# Substitutions in a nanobody modelled against a DUF504 protein

The target is the DUF504 domain-containing protein from Thermofilum sp.

Target sequence: MPSNPLRDLFNRILWDPSIDPSEIIVCYVSRGAPGDREEFYGAQILKVWSRGVDVNIGGKRKYVPFHRIILVKNVKKGKILFKSPRLV

Starting nanobody, numbered sequentially along the chain: QVQLVESGGGLVQAGGSLRLSCAASGSISILLWMGWYRQAPGKERELVAAILSNGDSTYYADSVKGRFTISRDNAKNTVYLQMNSLKPEDTAVYYCAAKAKIGVKSYWGQGTQVTVSS

All structures and outcomes below come from computational prediction of the interface, and none has been confirmed by experiment.

(1) The mutant L32D+K99N changes the nanobody's Leu32 in CDR1, which rests against target Pro21, and Lys99 in CDR3, which contacts target Pro17 and Pro21 and hydrogen-bonds to the Ile19 backbone. It is a poorer predicted binder than the starting design, which remains the incumbent. No reliable pose emerges; short polar side chains probably suit these prolines badly.

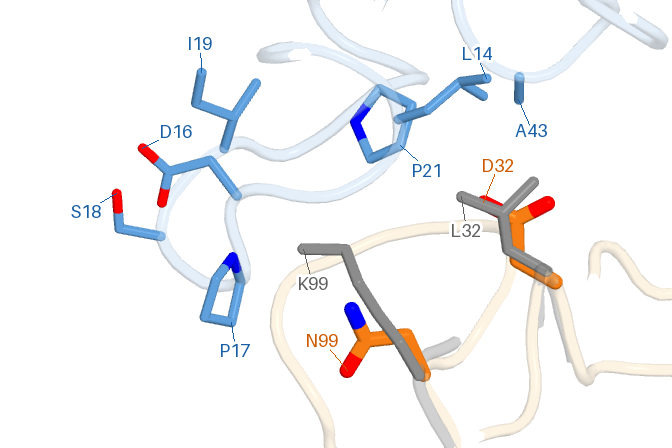
L32D+K99N overlaid on the earlier pose near target Pro17 and Pro21, with old side chains gray, new ones orange and target residues blue. Each close-up shows one of several predicted models, with close polar atoms joined by dashes; the text counts only contacts that most of the models share.

(2) In S57D+I102V, CDR2's Ser57 starts against target Lys47, sharing a backbone hydrogen bond with Leu46, while CDR3's Ile102 contacts target Ser22. Computed binding goes up, and both substitutions are kept. Asp57 adds a salt bridge to target Lys47, contact with Trp15 and a hydrogen bond to the Val48 backbone. Val102 only grazes the target, so the aspartate is the likelier contributor, though neither is tested alone.

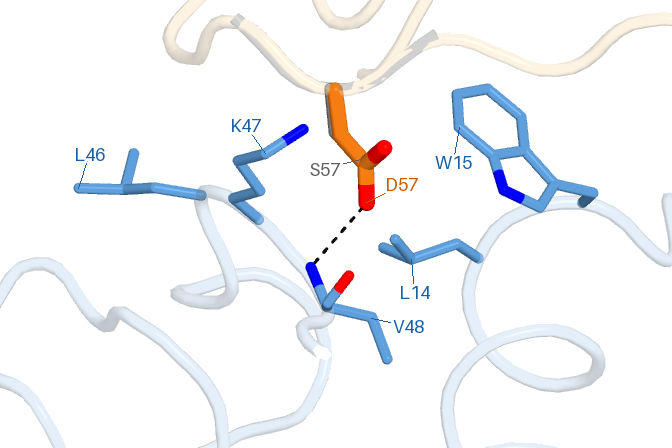
S57D beside target Trp15, Lys47 and Val48.

(3) W33Y replaces a CDR1 tryptophan that lies against target Trp15 and hydrogen-bonds to the Leu14 backbone. The modelled interface deteriorates sharply, leaving no dependable pose. Tyrosine probably cannot reproduce both the indole's broad face and the position of its hydrogen-bond donor.

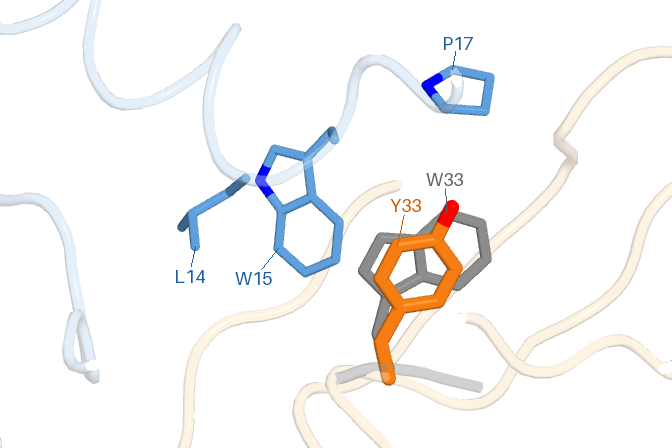
W33Y with target Leu14, Trp15 and Pro17.

(4) A50Y enlarges a CDR2 alanine that also touches target Trp15. The mutant is a far poorer predicted binder and cannot be placed with confidence. The small methyl group seems to leave room for the target's tryptophan that a phenol ring would occupy.

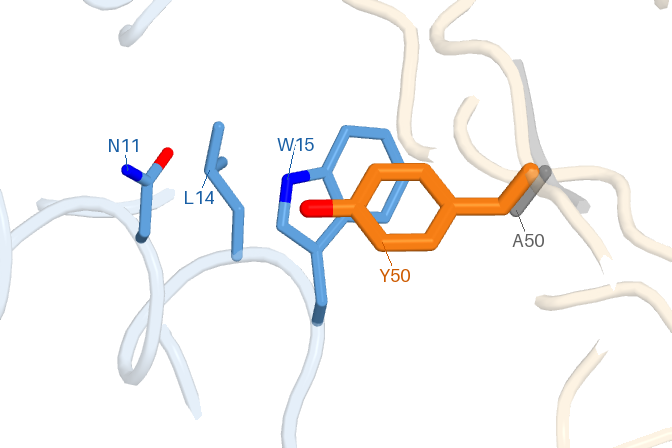
A50Y superimposed on the earlier pose, near target Asn11, Leu14 and Trp15.

(5) G55W+Y59W alters two CDR2 residues: Gly55, which skims target Leu46, and Tyr59, which leans on target Trp15. Computed binding goes down steeply. The pose is uncertain, and either added indole might crowd the interface.

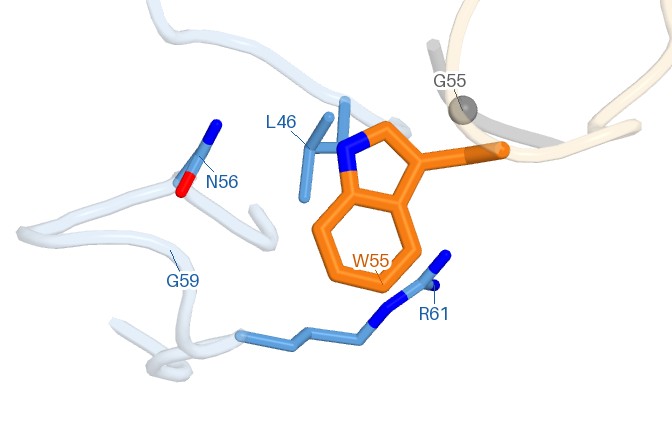
G55W, from the double mutant, near target Leu46, Asn56 and Arg61.

(6) G55W alone replaces the glycine beside target Leu46 while retaining the nanobody's Tyr59. It is a poorer predicted binder than the incumbent. Trp55 meets target Leu46 and Asn56, and Asp57 gains a salt bridge to target Arg61, but Leu32 loses target Pro21, Leu52 loses target Leu14, and Asp56 loses its backbone bond to target Leu46. The bulk apparently shifts the binder, and the larger loss in mutant 5 suggests that Y59W does additional harm.

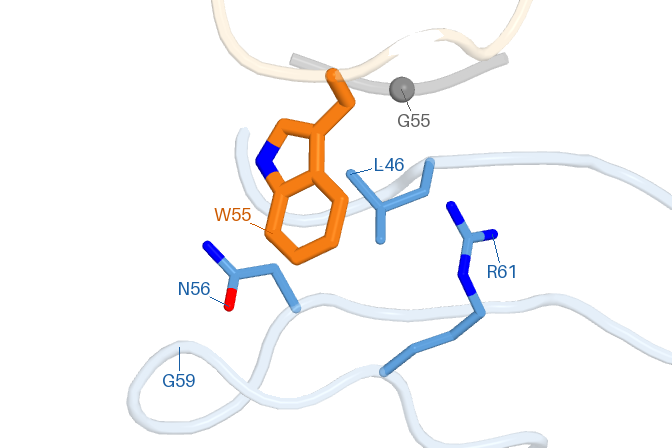
G55W alone, with target Leu46, Asn56 and Arg61.

(7) V102T+V104A changes two CDR3 valines, the first brushing target Asp20 and Ser22, the second contacting Ser18. The modelled interface deteriorates. Thr102 reaches target Ser22 and Lys99 gains a hydrogen bond to the target's Asp16 backbone, but Ala104 keeps only glancing contacts. Lost packing at position 104 may outweigh the gains.

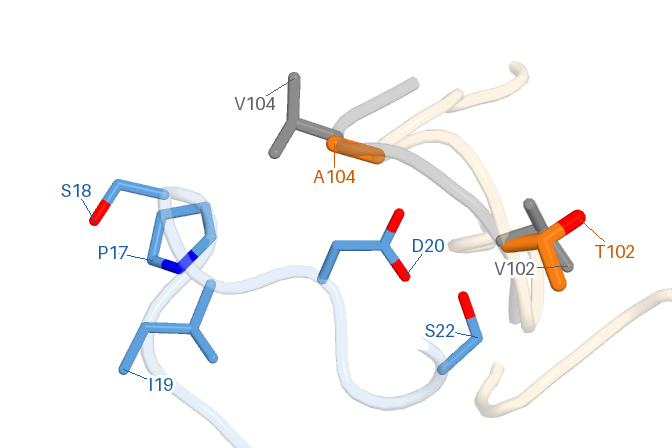
V102T+V104A alongside target Ser18, Asp20 and Ser22.

(8) D57I removes the aspartate that pairs with target Lys47, touches Trp15 and bonds to the Leu46 and Val48 backbones. Computed binding falls markedly, and no trustworthy pose remains. Isoleucine offers neither charge nor side-chain hydrogen bonding, which probably matters along this target strand.

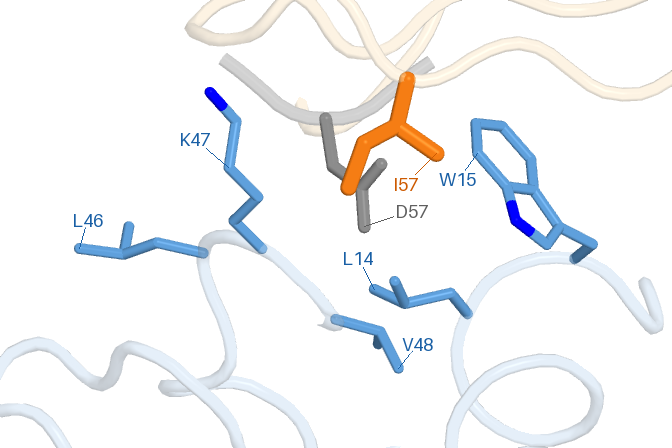
D57I near target Trp15, Leu46, Lys47 and Val48.

(9) L52F+Y59L exchanges CDR2's Leu52, nestled among target Leu14, Trp15 and Leu46, and Tyr59, another partner of target Trp15. The result is a much poorer predicted binder with an unresolved pose. Hydrophobicity alone appears insufficient here without the matching shape, although the two effects cannot be separated.

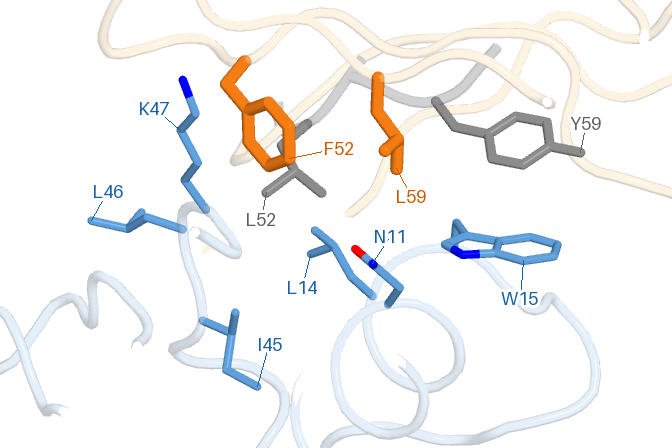
L52F+Y59L around target Leu14, Trp15 and Leu46.

(10) D56Y+G103K replaces CDR2's Asp56, which forms a salt bridge with target Arg61 and a backbone bond with Leu46, and CDR3's Gly103, whose backbone bonds to target Asp20. The modelled interface deteriorates severely, with no convincing placement. Lysine could complement the target's aspartate, but the loop may need glycine's compactness or flexibility; D56Y may also contribute.

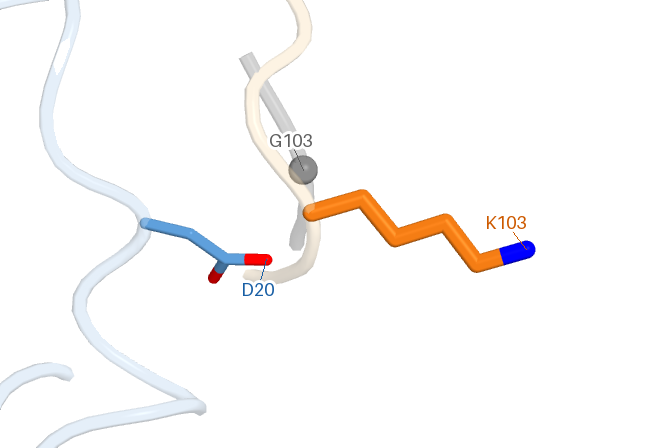
G103K beside target Asp20.

(11) G55R+V102F puts large side chains at two lightly engaged positions, Gly55 near target Leu46 and Val102 near target Asp20 and Ser22. Computed binding drops far below the incumbent's. Without a reliable pose the cause is unclear, though crowding at position 55 would agree with mutant 6.

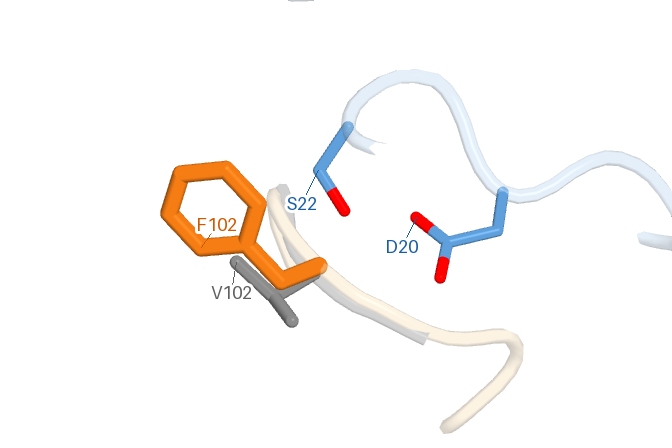
V102F overlaid on the earlier pose, near target Asp20 and Ser22.

(12) G55S+K99P alters the same glycine by target Leu46, together with Lys99, which contacts target Pro17 and the Ile19 backbone. This is a far poorer predicted binder, lacking a settled pose. Proline cannot match lysine's reach and may distort CDR3, but the serine could share the responsibility.

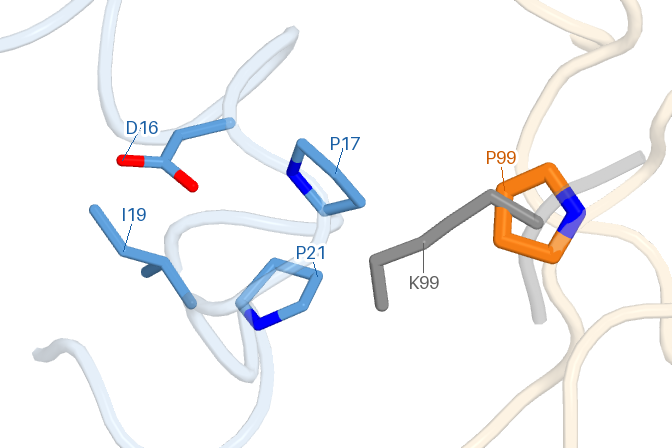
K99P placed on the earlier pose, with target Pro17 and Ile19.

(13) N54D introduces a charge at a CDR2 asparagine that only brushes target Leu46. The modelled interface improves, and this mutant becomes the incumbent. Asp54 makes the same faint contact, so the contacts do not explain the gain.

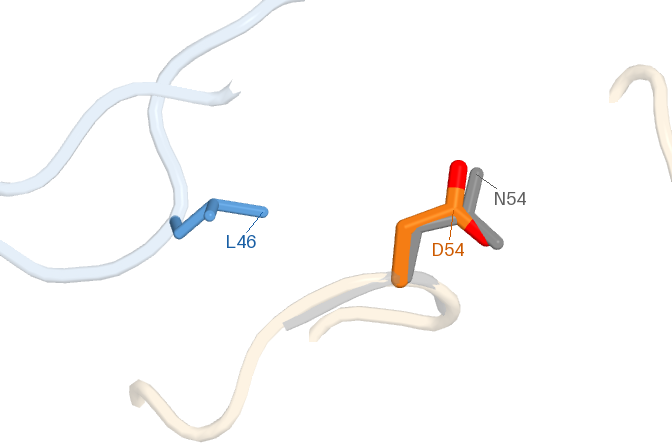
N54D next to target Leu46.

(14) K99V changes only the lysine that lies along target Pro17 and bonds to the Ile19 backbone. Computed binding goes down heavily, and the pose becomes uncertain. The position probably needs both a long aliphatic stem and a terminal hydrogen-bond donor, consistent with the mutants carrying asparagine or proline.

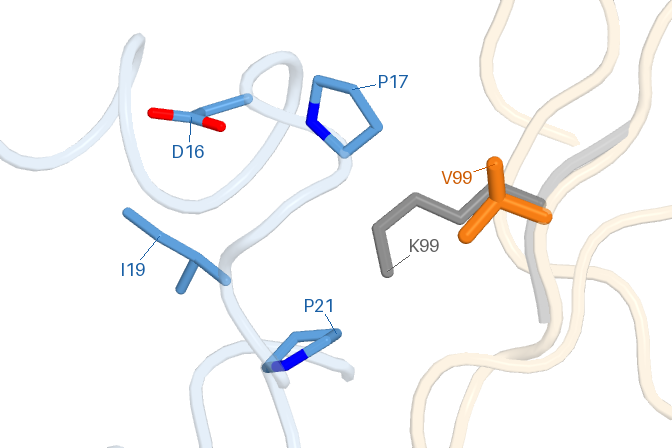
K99V superimposed on the earlier pose, near target Pro17 and Ile19.

(15) L52I+D57W affects Leu52, against target Leu14, Trp15 and Leu46, and Asp57, against target Trp15, Lys47 and the Val48 backbone. The modelled interface deteriorates greatly, yielding no credible pose. Losing the carboxylate is a plausible cause, as in mutant 8, while isoleucine's branching may also disturb packing.

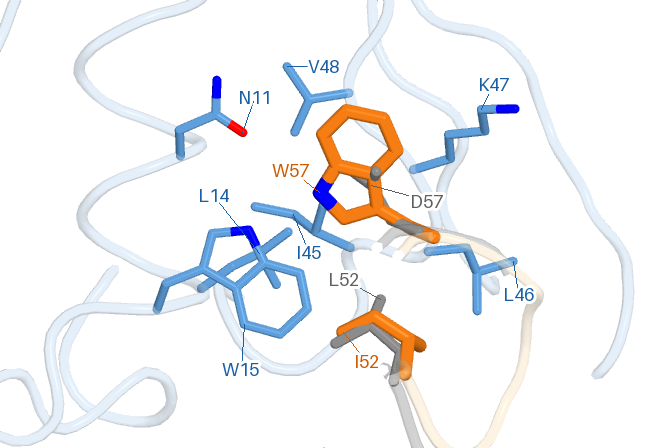
L52I+D57W among target Leu14, Trp15, Leu46 and Lys47.

(16) A100L+V104T modifies CDR3 where Ala100 grazes target Pro21 and Val104 contacts target Ser18 and Asp20. The mutant is a better predicted binder, and both substitutions carry forward. Leu100 remains peripheral, whereas Thr104 adds target Ile19 to its contacts. Threonine may suit this polar loop by adding a hydroxyl while preserving valine's shape, though its effect is not isolated.

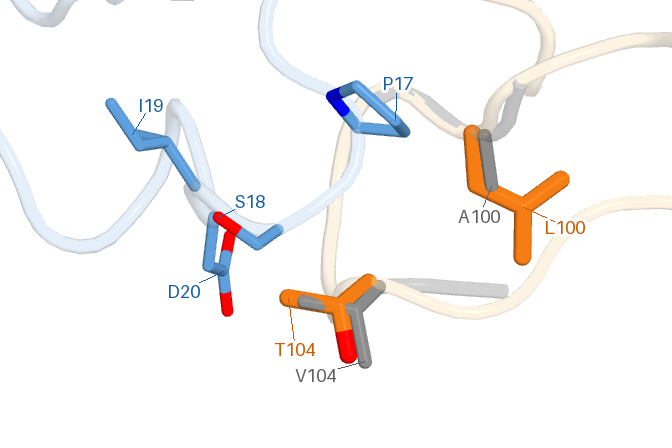
A100L+V104T with target Ser18, Ile19 and Asp20.

(17) L32F+S106V replaces Leu32, now against target Pro21 and Ala43, and CDR3's Ser106, which has no consistent target contact. Computed binding goes up, giving a new incumbent. Phe32 keeps both partners and adds target Leu14, which Asp57 now touches too. Val106 skims target Pro17, while Lys99 loses a hydrogen bond to that proline's backbone. Fuller hydrophobic packing is a likely benefit of the pair.

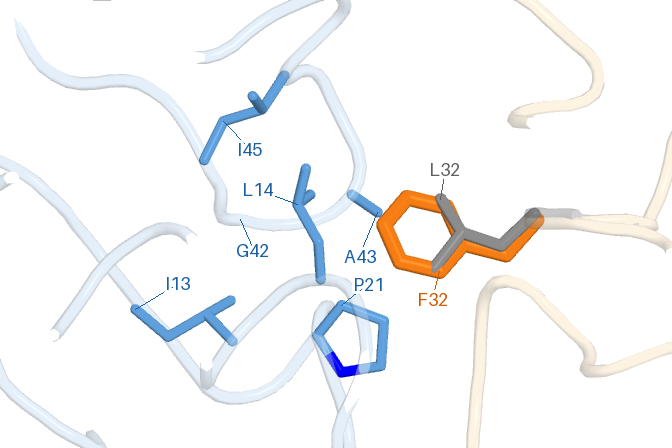
L32F amid target Leu14, Pro21 and Ala43.

(18) D57S+K101L restores serine where Asp57 engages target Leu14, Trp15 and Leu46 through Val48, and replaces CDR3's Lys101, which shares a backbone bond with target Ser22. It is a much poorer predicted binder. Ser57 retains only target Leu46 and Lys47, Leu101 lacks the backbone bond, and Val102 loses its packing against target Ser22. Both loops appear to lose support.

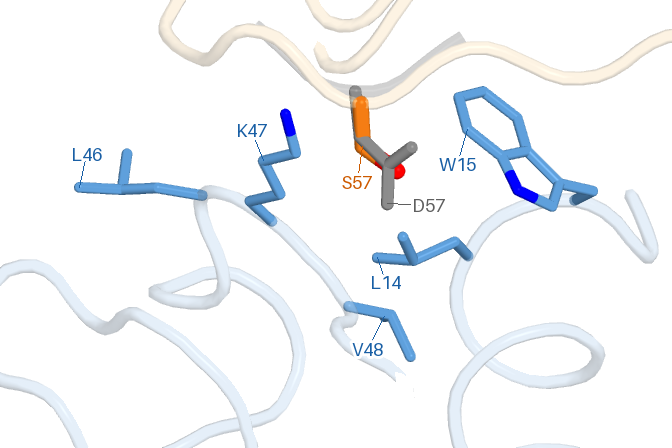
D57S beside target Trp15, Leu46, Lys47 and Val48.

(19) D56W+V102H changes Asp56, partnered with target Arg61 and the Leu46 backbone, and Val102, resting on target Ser22. Computed binding is essentially unchanged, so the incumbent stays. Trp56 preserves the backbone bond and lies against target Leu46, Lys47, Asp54 and Arg61. His102 hydrogen-bonds to target Ser22, and Asp57 recovers a salt bridge with target Lys47. These gains may offset the lost salt bridge at position 56.

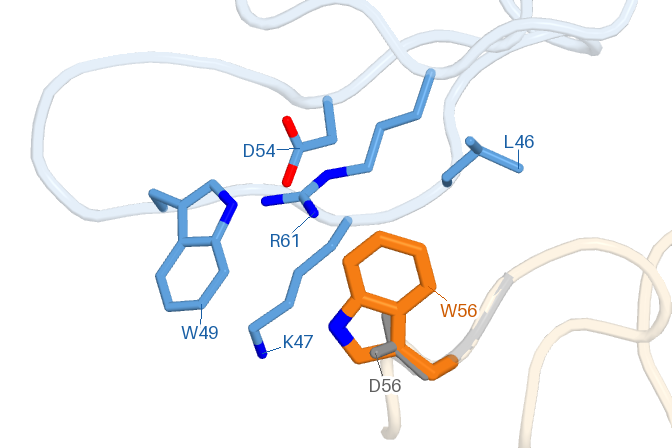
D56W with target Leu46, Lys47, Asp54 and Arg61.

The best design is mutant 17, which carries L32F+N54D+S57D+A100L+I102V+V104T+S106V. It is a far better predicted binder than the starting nanobody, and its interface is modelled with confidence.

Final sequence: QVQLVESGGGLVQAGGSLRLSCAASGSISILFWMGWYRQAPGKERELVAAILSDGDDTYYADSVKGRFTISRDNAKNTVYLQMNSLKPEDTAVYYCAAKLKVGTKVYWGQGTQVTVSS

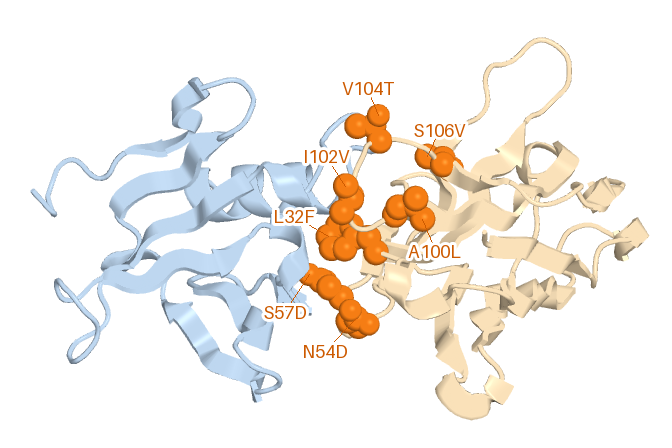
The final complex, with the target pale blue, the nanobody pale orange and side chains that differ from the start as orange spheres.

The predictions favor a binder that fits closely around target Leu14 and Trp15, using an indole at position 33, a small alanine at 50, leucine at 52 and tyrosine at 59. Phenylalanine at 32 extends this hydrophobic surface across target Pro21 and Ala43. Along the target strand from Leu46 to Val48, they favor backbone hydrogen bonds from binder positions 56 and 57, with aspartate at 57. Position 56 appears more permissive, and aspartate at 54 helps for reasons the contacts leave open.

Against the target segment from Pro17 to Ser22, the preferred CDR3 has a long hydrogen-bond donor in Lys99, backbone bonds from Lys101 and Gly103, and a small branched residue such as threonine at 104. The changes to avoid are adding bulk at binder positions 50 or 55, reshaping the side chains around target Trp15, and giving up the binder's Asp57 or Lys99. The preferences at 32, 52, 56, 59, 101, 103 and 104 rest on paired substitutions and are correspondingly less certain.